The target is the HTH-type transcriptional regulator CynR from Streptomycetaceae: MSLRQMEYFVTVVAAGSFTRAAEQLHVTQPALSHQIKALERYVGGPLLERLPRGVRLTPMGRAFLPHAEVAVGSAAQAERAARAAAGAVGGELHVAAVHSVAAGLLPPVFARWRRERPGVELVLHEYARDEDLDDSMERGVADIAVGHGGGGAAAAVHIGDEEVVVVVPPGDPLAAAAPIELGALAGRDWIRCAMEPVVQGRPFIDLACERAGFAPRTAVRTEHTTTAVAMAAAGAGVAVVPSYAVPPGTPAVPLAPPWRRPLYAWSRTTFAGPAAALVTLLTG

The starting minibinder is: MTEEELMELLAEKRNLRRRLRELREKIIEDGGSDPEVLREFFEVMERYKKVKDKINYYRFFDQR

In silico complex, binder last:
Amino acid sequence: MSLRQMEYFVTVVAAGSFTRAAEQLHVTQPALSHQIKALERYVGGPLLERLPRGVRLTPMGRAFLPHAEVAVGSAAQAERAARAAAGAVGGELHVAAVHSVAAGLLPPVFARWRRERPGVELVLHEYARDEDLDDSMERGVADIAVGHGGGGAAAAVHIGDEEVVVVVPPGDPLAAAAPIELGALAGRDWIRCAMEPVVQGRPFIDLACERAGFAPRTAVRTEHTTTAVAMAAAGAGVAVVPSYAVPPGTPAVPLAPPWRRPLYAWSRTTFAGPAAALVTLLTG
Amino acid sequence: MTEEELMELLAEKRNLRRRLRELREKIIEDGGSDPEVLREFFEVMERYKKVKDKINYYRFFDQR
């Protein structure tokens, strides 16, 4: 069993097609198929099932895939780490972040990075959910993550906090009364997002409003936080959202007491080379 | 809750999520036929939910 065979397997799964994977790998489809069959003989059974229009994982393939992904990802990280230790200029730095951080925190940091280190390409991997970001880091997808996780990581640094803020309709008197208590939103029409955190099987916003003595009236439900922000800014209601999800120039009202989520940068290994340099920009 | 306590809960959440994935793979492989694997899966799932709740509760309700 070789790392190359695992890379071929992971690529076929990601592409959903032997033909597309072969193109991406710059090999012939028969050569790719031969290597997959060799891998399957080594592990003792089929990992993939060919379908009329694609491929499917077998039960063995589902069990094998996450370990193959870690192996391939770890090898890529090892190569980047070795090149960084040797003082190589250029290459790639892979960064994983949740959407709000990617949209609101990282752009000025990446702009500064590009001015200071133009020879290193930044590759950003974005995730909607904290759990998906954590899973990607376990698989070695990125060199460094920025988000709300990092517990048990080999290296982690607190880089600041993300506040929860309120986007209000244009001209709303609450903007002049900032910061506001949650109870000031009683009686307002709310724009709710499907990705709100849950506590004890209930959205935390419902629990927080209940503790403040009211139930929020939902006027709009959205799937994405950016949509909720846009609808509030257009006057459709109020939206309680992470601060980094609010574009510059959109008025947002802080809460009293503030709701804060700590932000971390972390790595599965150590902060070395370009990753350490990015941590310096994130903390500085 | 302290930053250290939060980081410990985050580490536990990650470990529990990994264990759930391992157990799910075993359940898929054996067609759900091992009662000990099923029992552990539901026990770990319940602990995972409690740890997630603690993290979210402290982040949104119990900050000072």

The binder's first helix lies along the target's acidic D130–E138 stretch and G149–G152 loop. Its second helix and tail meet a largely hydrophobic patch around V199, F204 and W259. All structures and outcomes here are computed, and none has been tested experimentally.

## Mutant 1

Binder L6 touches target P262, R14 forms a salt bridge with E138, and Y48 grazes E131. Would L6V, R14Q and Y48T hurt the predicted grip?

Result: Yes, predicted binding weakens, and no reliable pose emerges. Shorter side chains may lose these contacts, but no single edit can be blamed.

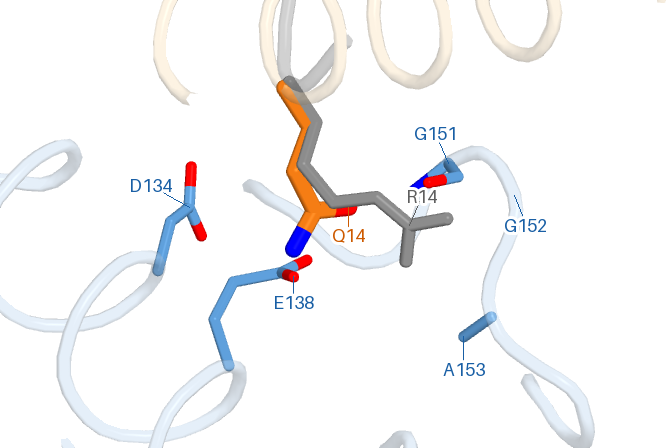
R14Q near target D134 and E138, with the old side chain gray, the new one orange and target residues blue. The close-ups each come from a single predicted structure, whose polar contacts are dashed; the text goes by what most predictions agree on, which may be fewer bonds.

## Mutant 2

Binder K13 pairs with target E131, R17 pairs with D135 but sits near positive R129, and E25 brushes R62. After K13R, R17Y and E25D, how well should it bind?

Result: Probably better than before, and these edits are kept. R13 bridges D130 and D134, Y17 hydrogen-bonds to D132, and D25 only grazes R62. Arginine's broad charged tip and reduced repulsion from R129 may both help.

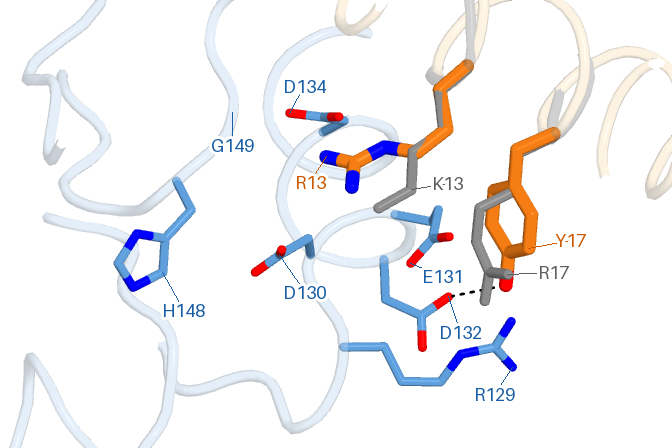
R17Y and K13R beside target R129, D130, D132 and D134.

## Mutant 3

Binder L10 rests on target G149, R14 pairs with E138, and F61 nestles against F204, L207 and A208. How do L10Y, R14K and F61H affect predicted binding strength?

Result: It falls sharply, with no credible pose. Histidine may be too polar for that patch, though the other edits are also suspects.

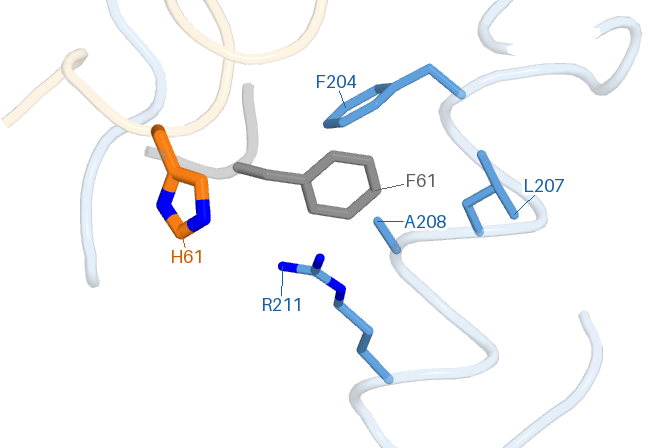
F61H beside target F204, L207, A208 and R211.

## Mutant 4

Binder R21 pairs with target D135, and D53 hydrogen-bonds to the Q200 backbone. Do R21K and D53S make the modelled binder stick better?

Result: No, predicted binding is much worse, and the pose is uncertain. Lysine keeps the charge, so serine falling short of Q200 seems the likelier cause.

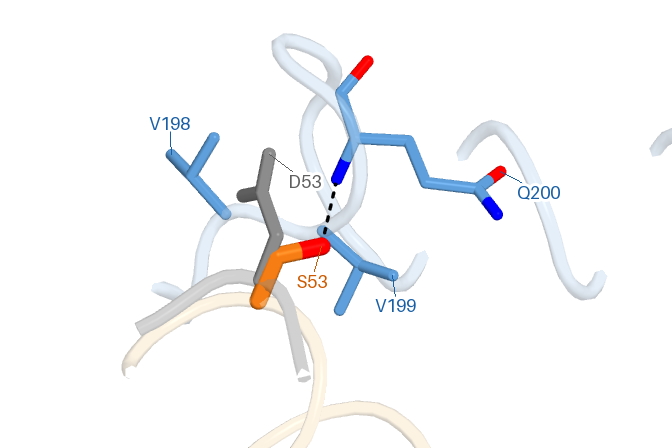
D53S beside target V198, V199 and Q200.

## Mutant 5

Binder L10 contacts target G149, while Q63 skims P258–R260. Are L10Y and Q63N a predicted improvement on the best design so far?

Result: No, a large step backward, without a dependable pose. Both mutants carrying L10Y fare badly, suggesting that the ring crowds the glycine loop.

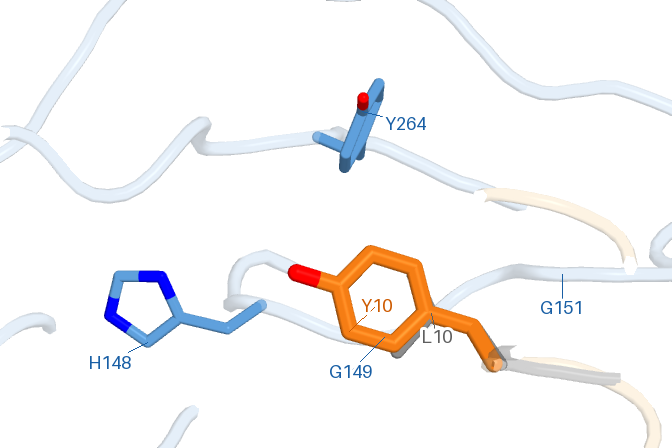
L10Y beside target H148, G149 and G151.

## Mutant 6

Binder E22 has no lasting target contact, while F61 sits in the hydrophobic patch. Would E22P and F61L hurt the predicted grip?

Result: Yes, predicted binding weakens greatly, and no pose is convincing. Proline may disrupt the first helix, or leucine may underfill the patch.

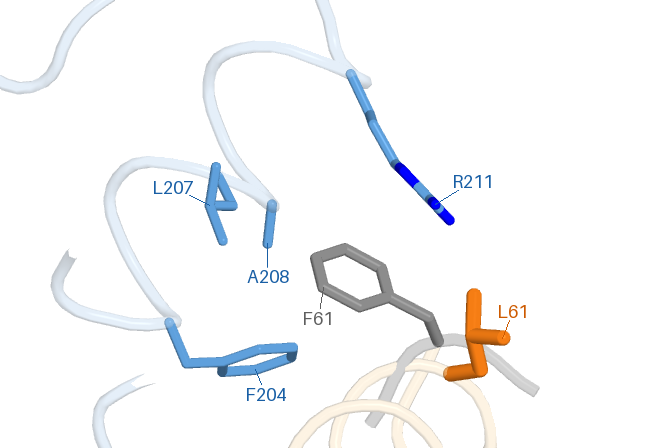
F61L beside target F204, L207 and A208.

## Mutant 7

Binder F60 lies against target P197, F204 and R261, next to F61, and Q63 skims the target. After F60Y, F61Y and Q63D, how well should it bind?

Result: Probably far less well, with no settled pose. Burying hydroxyls among nonpolar residues may be costly, though the added charge could also matter.

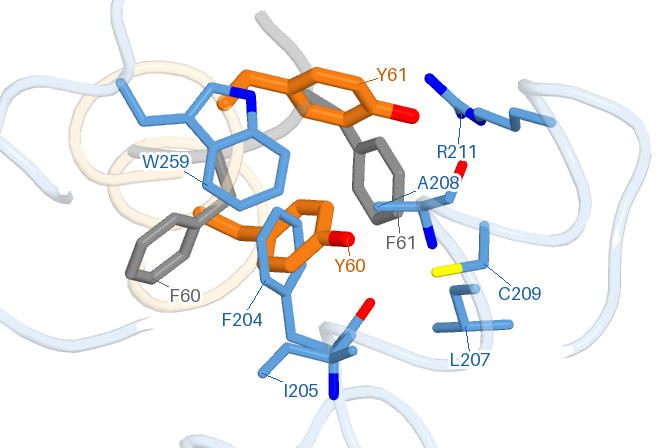
F60Y and F61Y beside target F204, L207 and W259.

## Mutant 8

Binder E29 forms a salt bridge with target R62, and Q63 only brushes P258–R260. How do E29D and Q63N affect predicted binding strength?

Result: It increases, and both edits are carried forward. D29 keeps the bridge and also lies against R62, while N63 hydrogen-bonds to the R260 backbone. Shorter side chains may fit more snugly. This also points to L10Y as the problem in mutant 5.

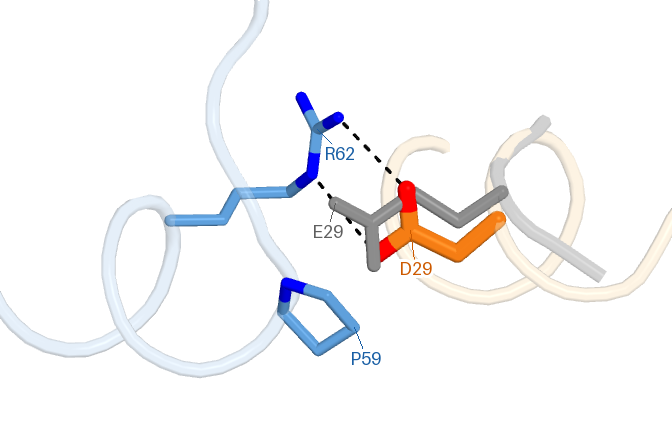
E29D beside target P59 and R62.

## Mutant 9

Binder R21 pairs with target D135, and D29 with R62. Do R21I and D29M make the modelled binder stick better?

Result: No, predicted binding is far worse, with no trustworthy pose. Neither hydrophobic replacement can form a salt bridge, which plausibly explains the loss.

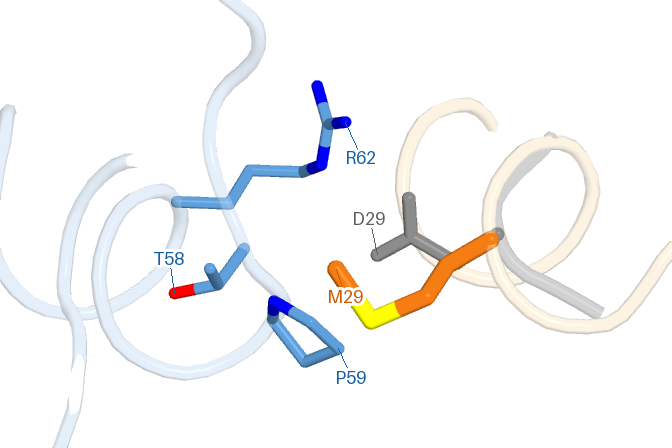
D29M beside target T58, P59 and R62.

## Mutant 10

Binder F42 makes no steady target contact. R59 bonds with target D130 and the H148 backbone but sits near positive R261. Are F42A and R59Y a predicted improvement?

Result: Yes, a large one, and both are kept. Y59 lies against R261 and P262, binder R13 picks up the H148 backbone bond, and A42 stays clear of the target. Replacing repulsion with ring packing is the likely gain, though the edits are not tested separately.

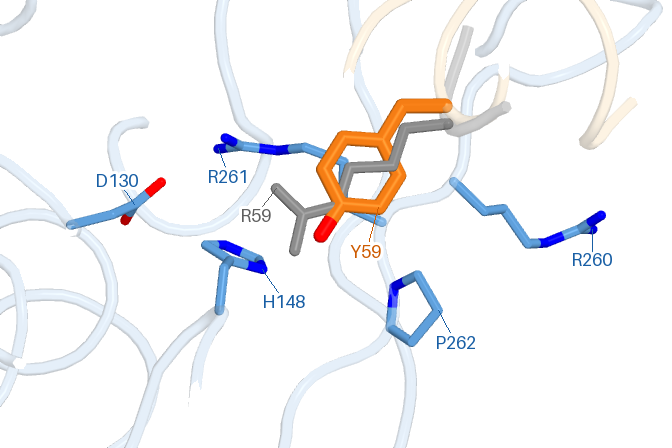
R59Y beside target D130, H148, R261 and P262.

## Mutant 11

Binder R13 bridges target D130 and D134, and D53 hydrogen-bonds to the Q200 backbone. Would R13D and D53Q hurt the predicted grip?

Result: Yes, predicted binding weakens. D13 loses steady contact, presumably repelled by the acidic stretch, and Q53 touches Q200 without the hydrogen bond.

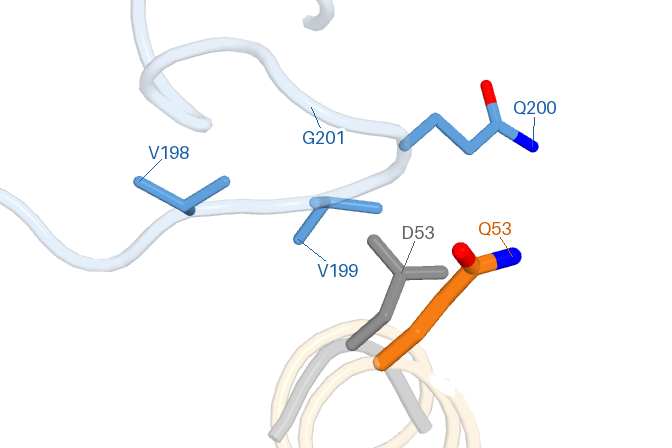
D53Q beside target V199, Q200 and G201.

## Mutant 12

Binder R14 bonds with target E138 and the G151 backbone, while Y57 touches V199 and hydrogen-bonds to R211. After R14S and Y57Q, how well should it bind?

Result: Probably about as well as before, and the edits are not kept. S14 hydrogen-bonds to E138, perhaps partly replacing the salt bridge, and Q57 only grazes V199. Neither original side chain seems essential here.

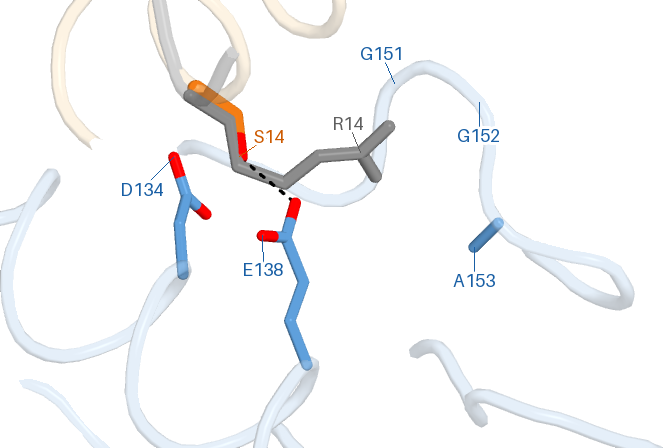
R14S beside target D134, E138 and G151.

## Mutant 13

Binder R21 now barely reaches target D135, while R64 hydrogen-bonds to the P257 backbone and touches W259. How do R21K and R64Q affect predicted binding strength?

Result: It is essentially unchanged, so neither is kept. K21 bridges to D135, possibly offsetting the hydrogen bond lost by Q64. Tolerance of lysine here casts more suspicion on D53S in mutant 4.

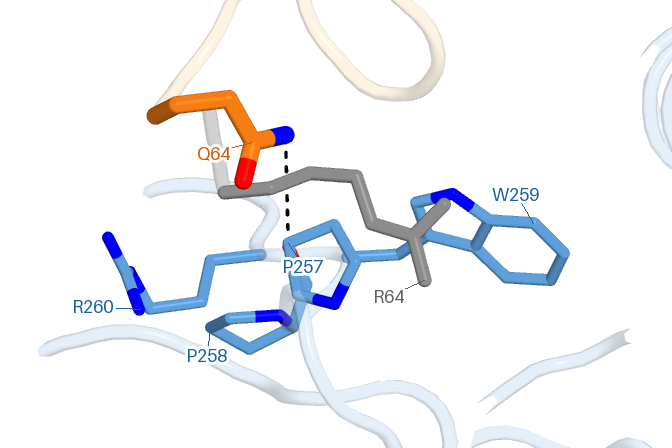
R64Q beside target P257, P258 and W259.

## Mutant 14

Binder R13 and R14 form salt bridges with target D130, D134 and E138. Do R13L and R14K make the modelled binder stick better?

Result: No, predicted binding is much worse, and the pose is unresolved. As in mutant 11, position 13 loses its positive charge, a likely cause. However, R14K also appears in mutant 3 and may contribute.

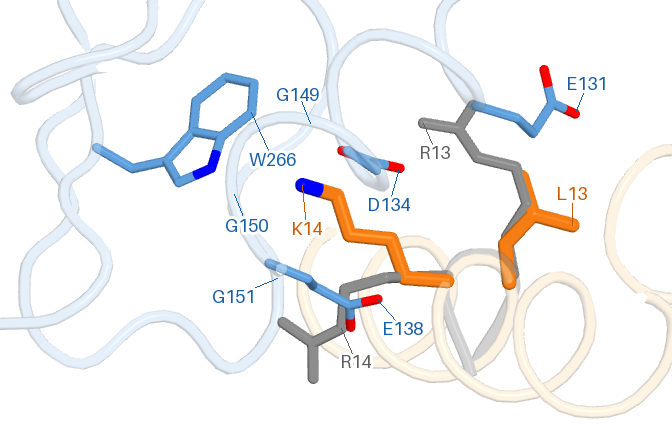
R13L and R14K beside target E131, D134 and E138.

## Mutant 15

Binder D25 touches target R62, and R64 contacts P257 and W259. Are D25A and R64Q a predicted improvement?

Result: No, they come out roughly equal and are not kept. A25 only brushes R62, while Q64 keeps the packing without the hydrogen bond. Both lost contacts appear dispensable.

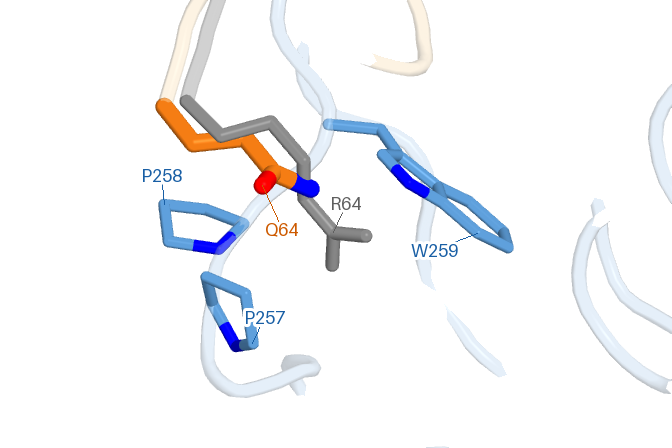
R64Q beside target P257 and W259.

## Mutant 16

Binder L6 rests on target P262, and R64 on P257 and W259. Would L6A and R64Y hurt the predicted grip?

Result: Yes, predicted binding weakens. A6 loses its contact, Y64 shifts to hydrogen-bond with H158 and D161, and binder N63 loses its bond to R260. Lost packing or the rearranged tail could be responsible.

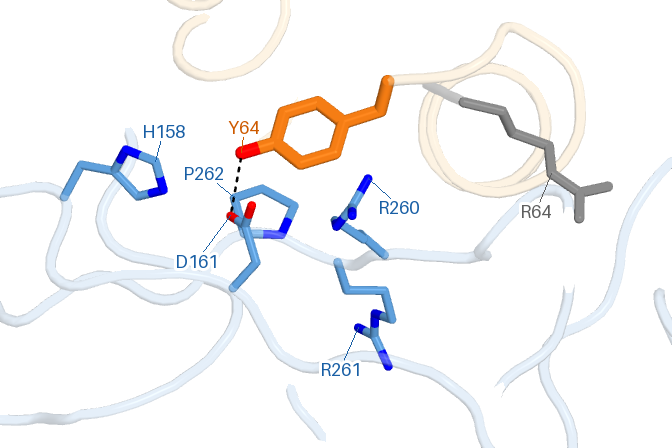
R64Y beside target H158, D161, R260 and P262.

## What this target wants

The best design overall is mutant 10, which carries K13R, R17Y, E25D, E29D, F42A, R59Y and Q63N. It has a confidently modelled interface and is predicted to bind far better than the start.

Its sequence is: MTEEELMELLAERRNLYRRLRELRDKIIDDGGSDPEVLREFAEVMERYKKVKDKINYYYFFDNR

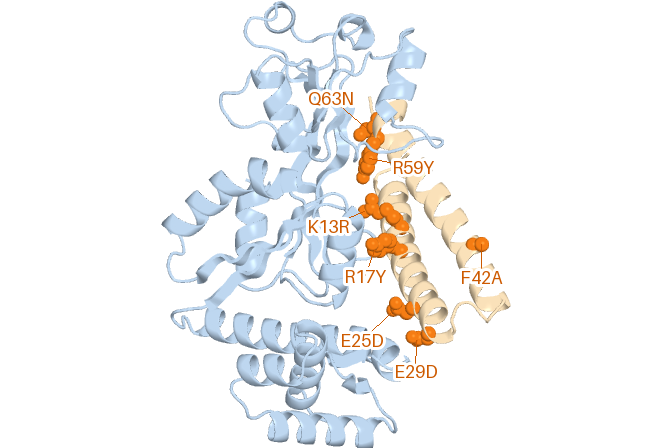
The final complex, with the target pale blue, the binder pale orange and changed side chains as orange spheres.

Along the target's acidic stretch, the predictions favor arginine at binder position 13 and tyrosine at 17. Near target R261, they favor tyrosine over arginine at 59. Binder D29 pairs with R62, while D53 and N63 make backbone hydrogen bonds. Leucines at 6 and 10 and phenylalanines at 60 and 61 supply nonpolar packing. Positions 14, 21, 25, 57 and 64 accept some substitutions.

The predictions argue against removing the positive charge at 13, adding bulk at 10, replacing D53 or either of those phenylalanines, and putting proline inside a helix. Because every mutant combines edits, these preferences remain inferences.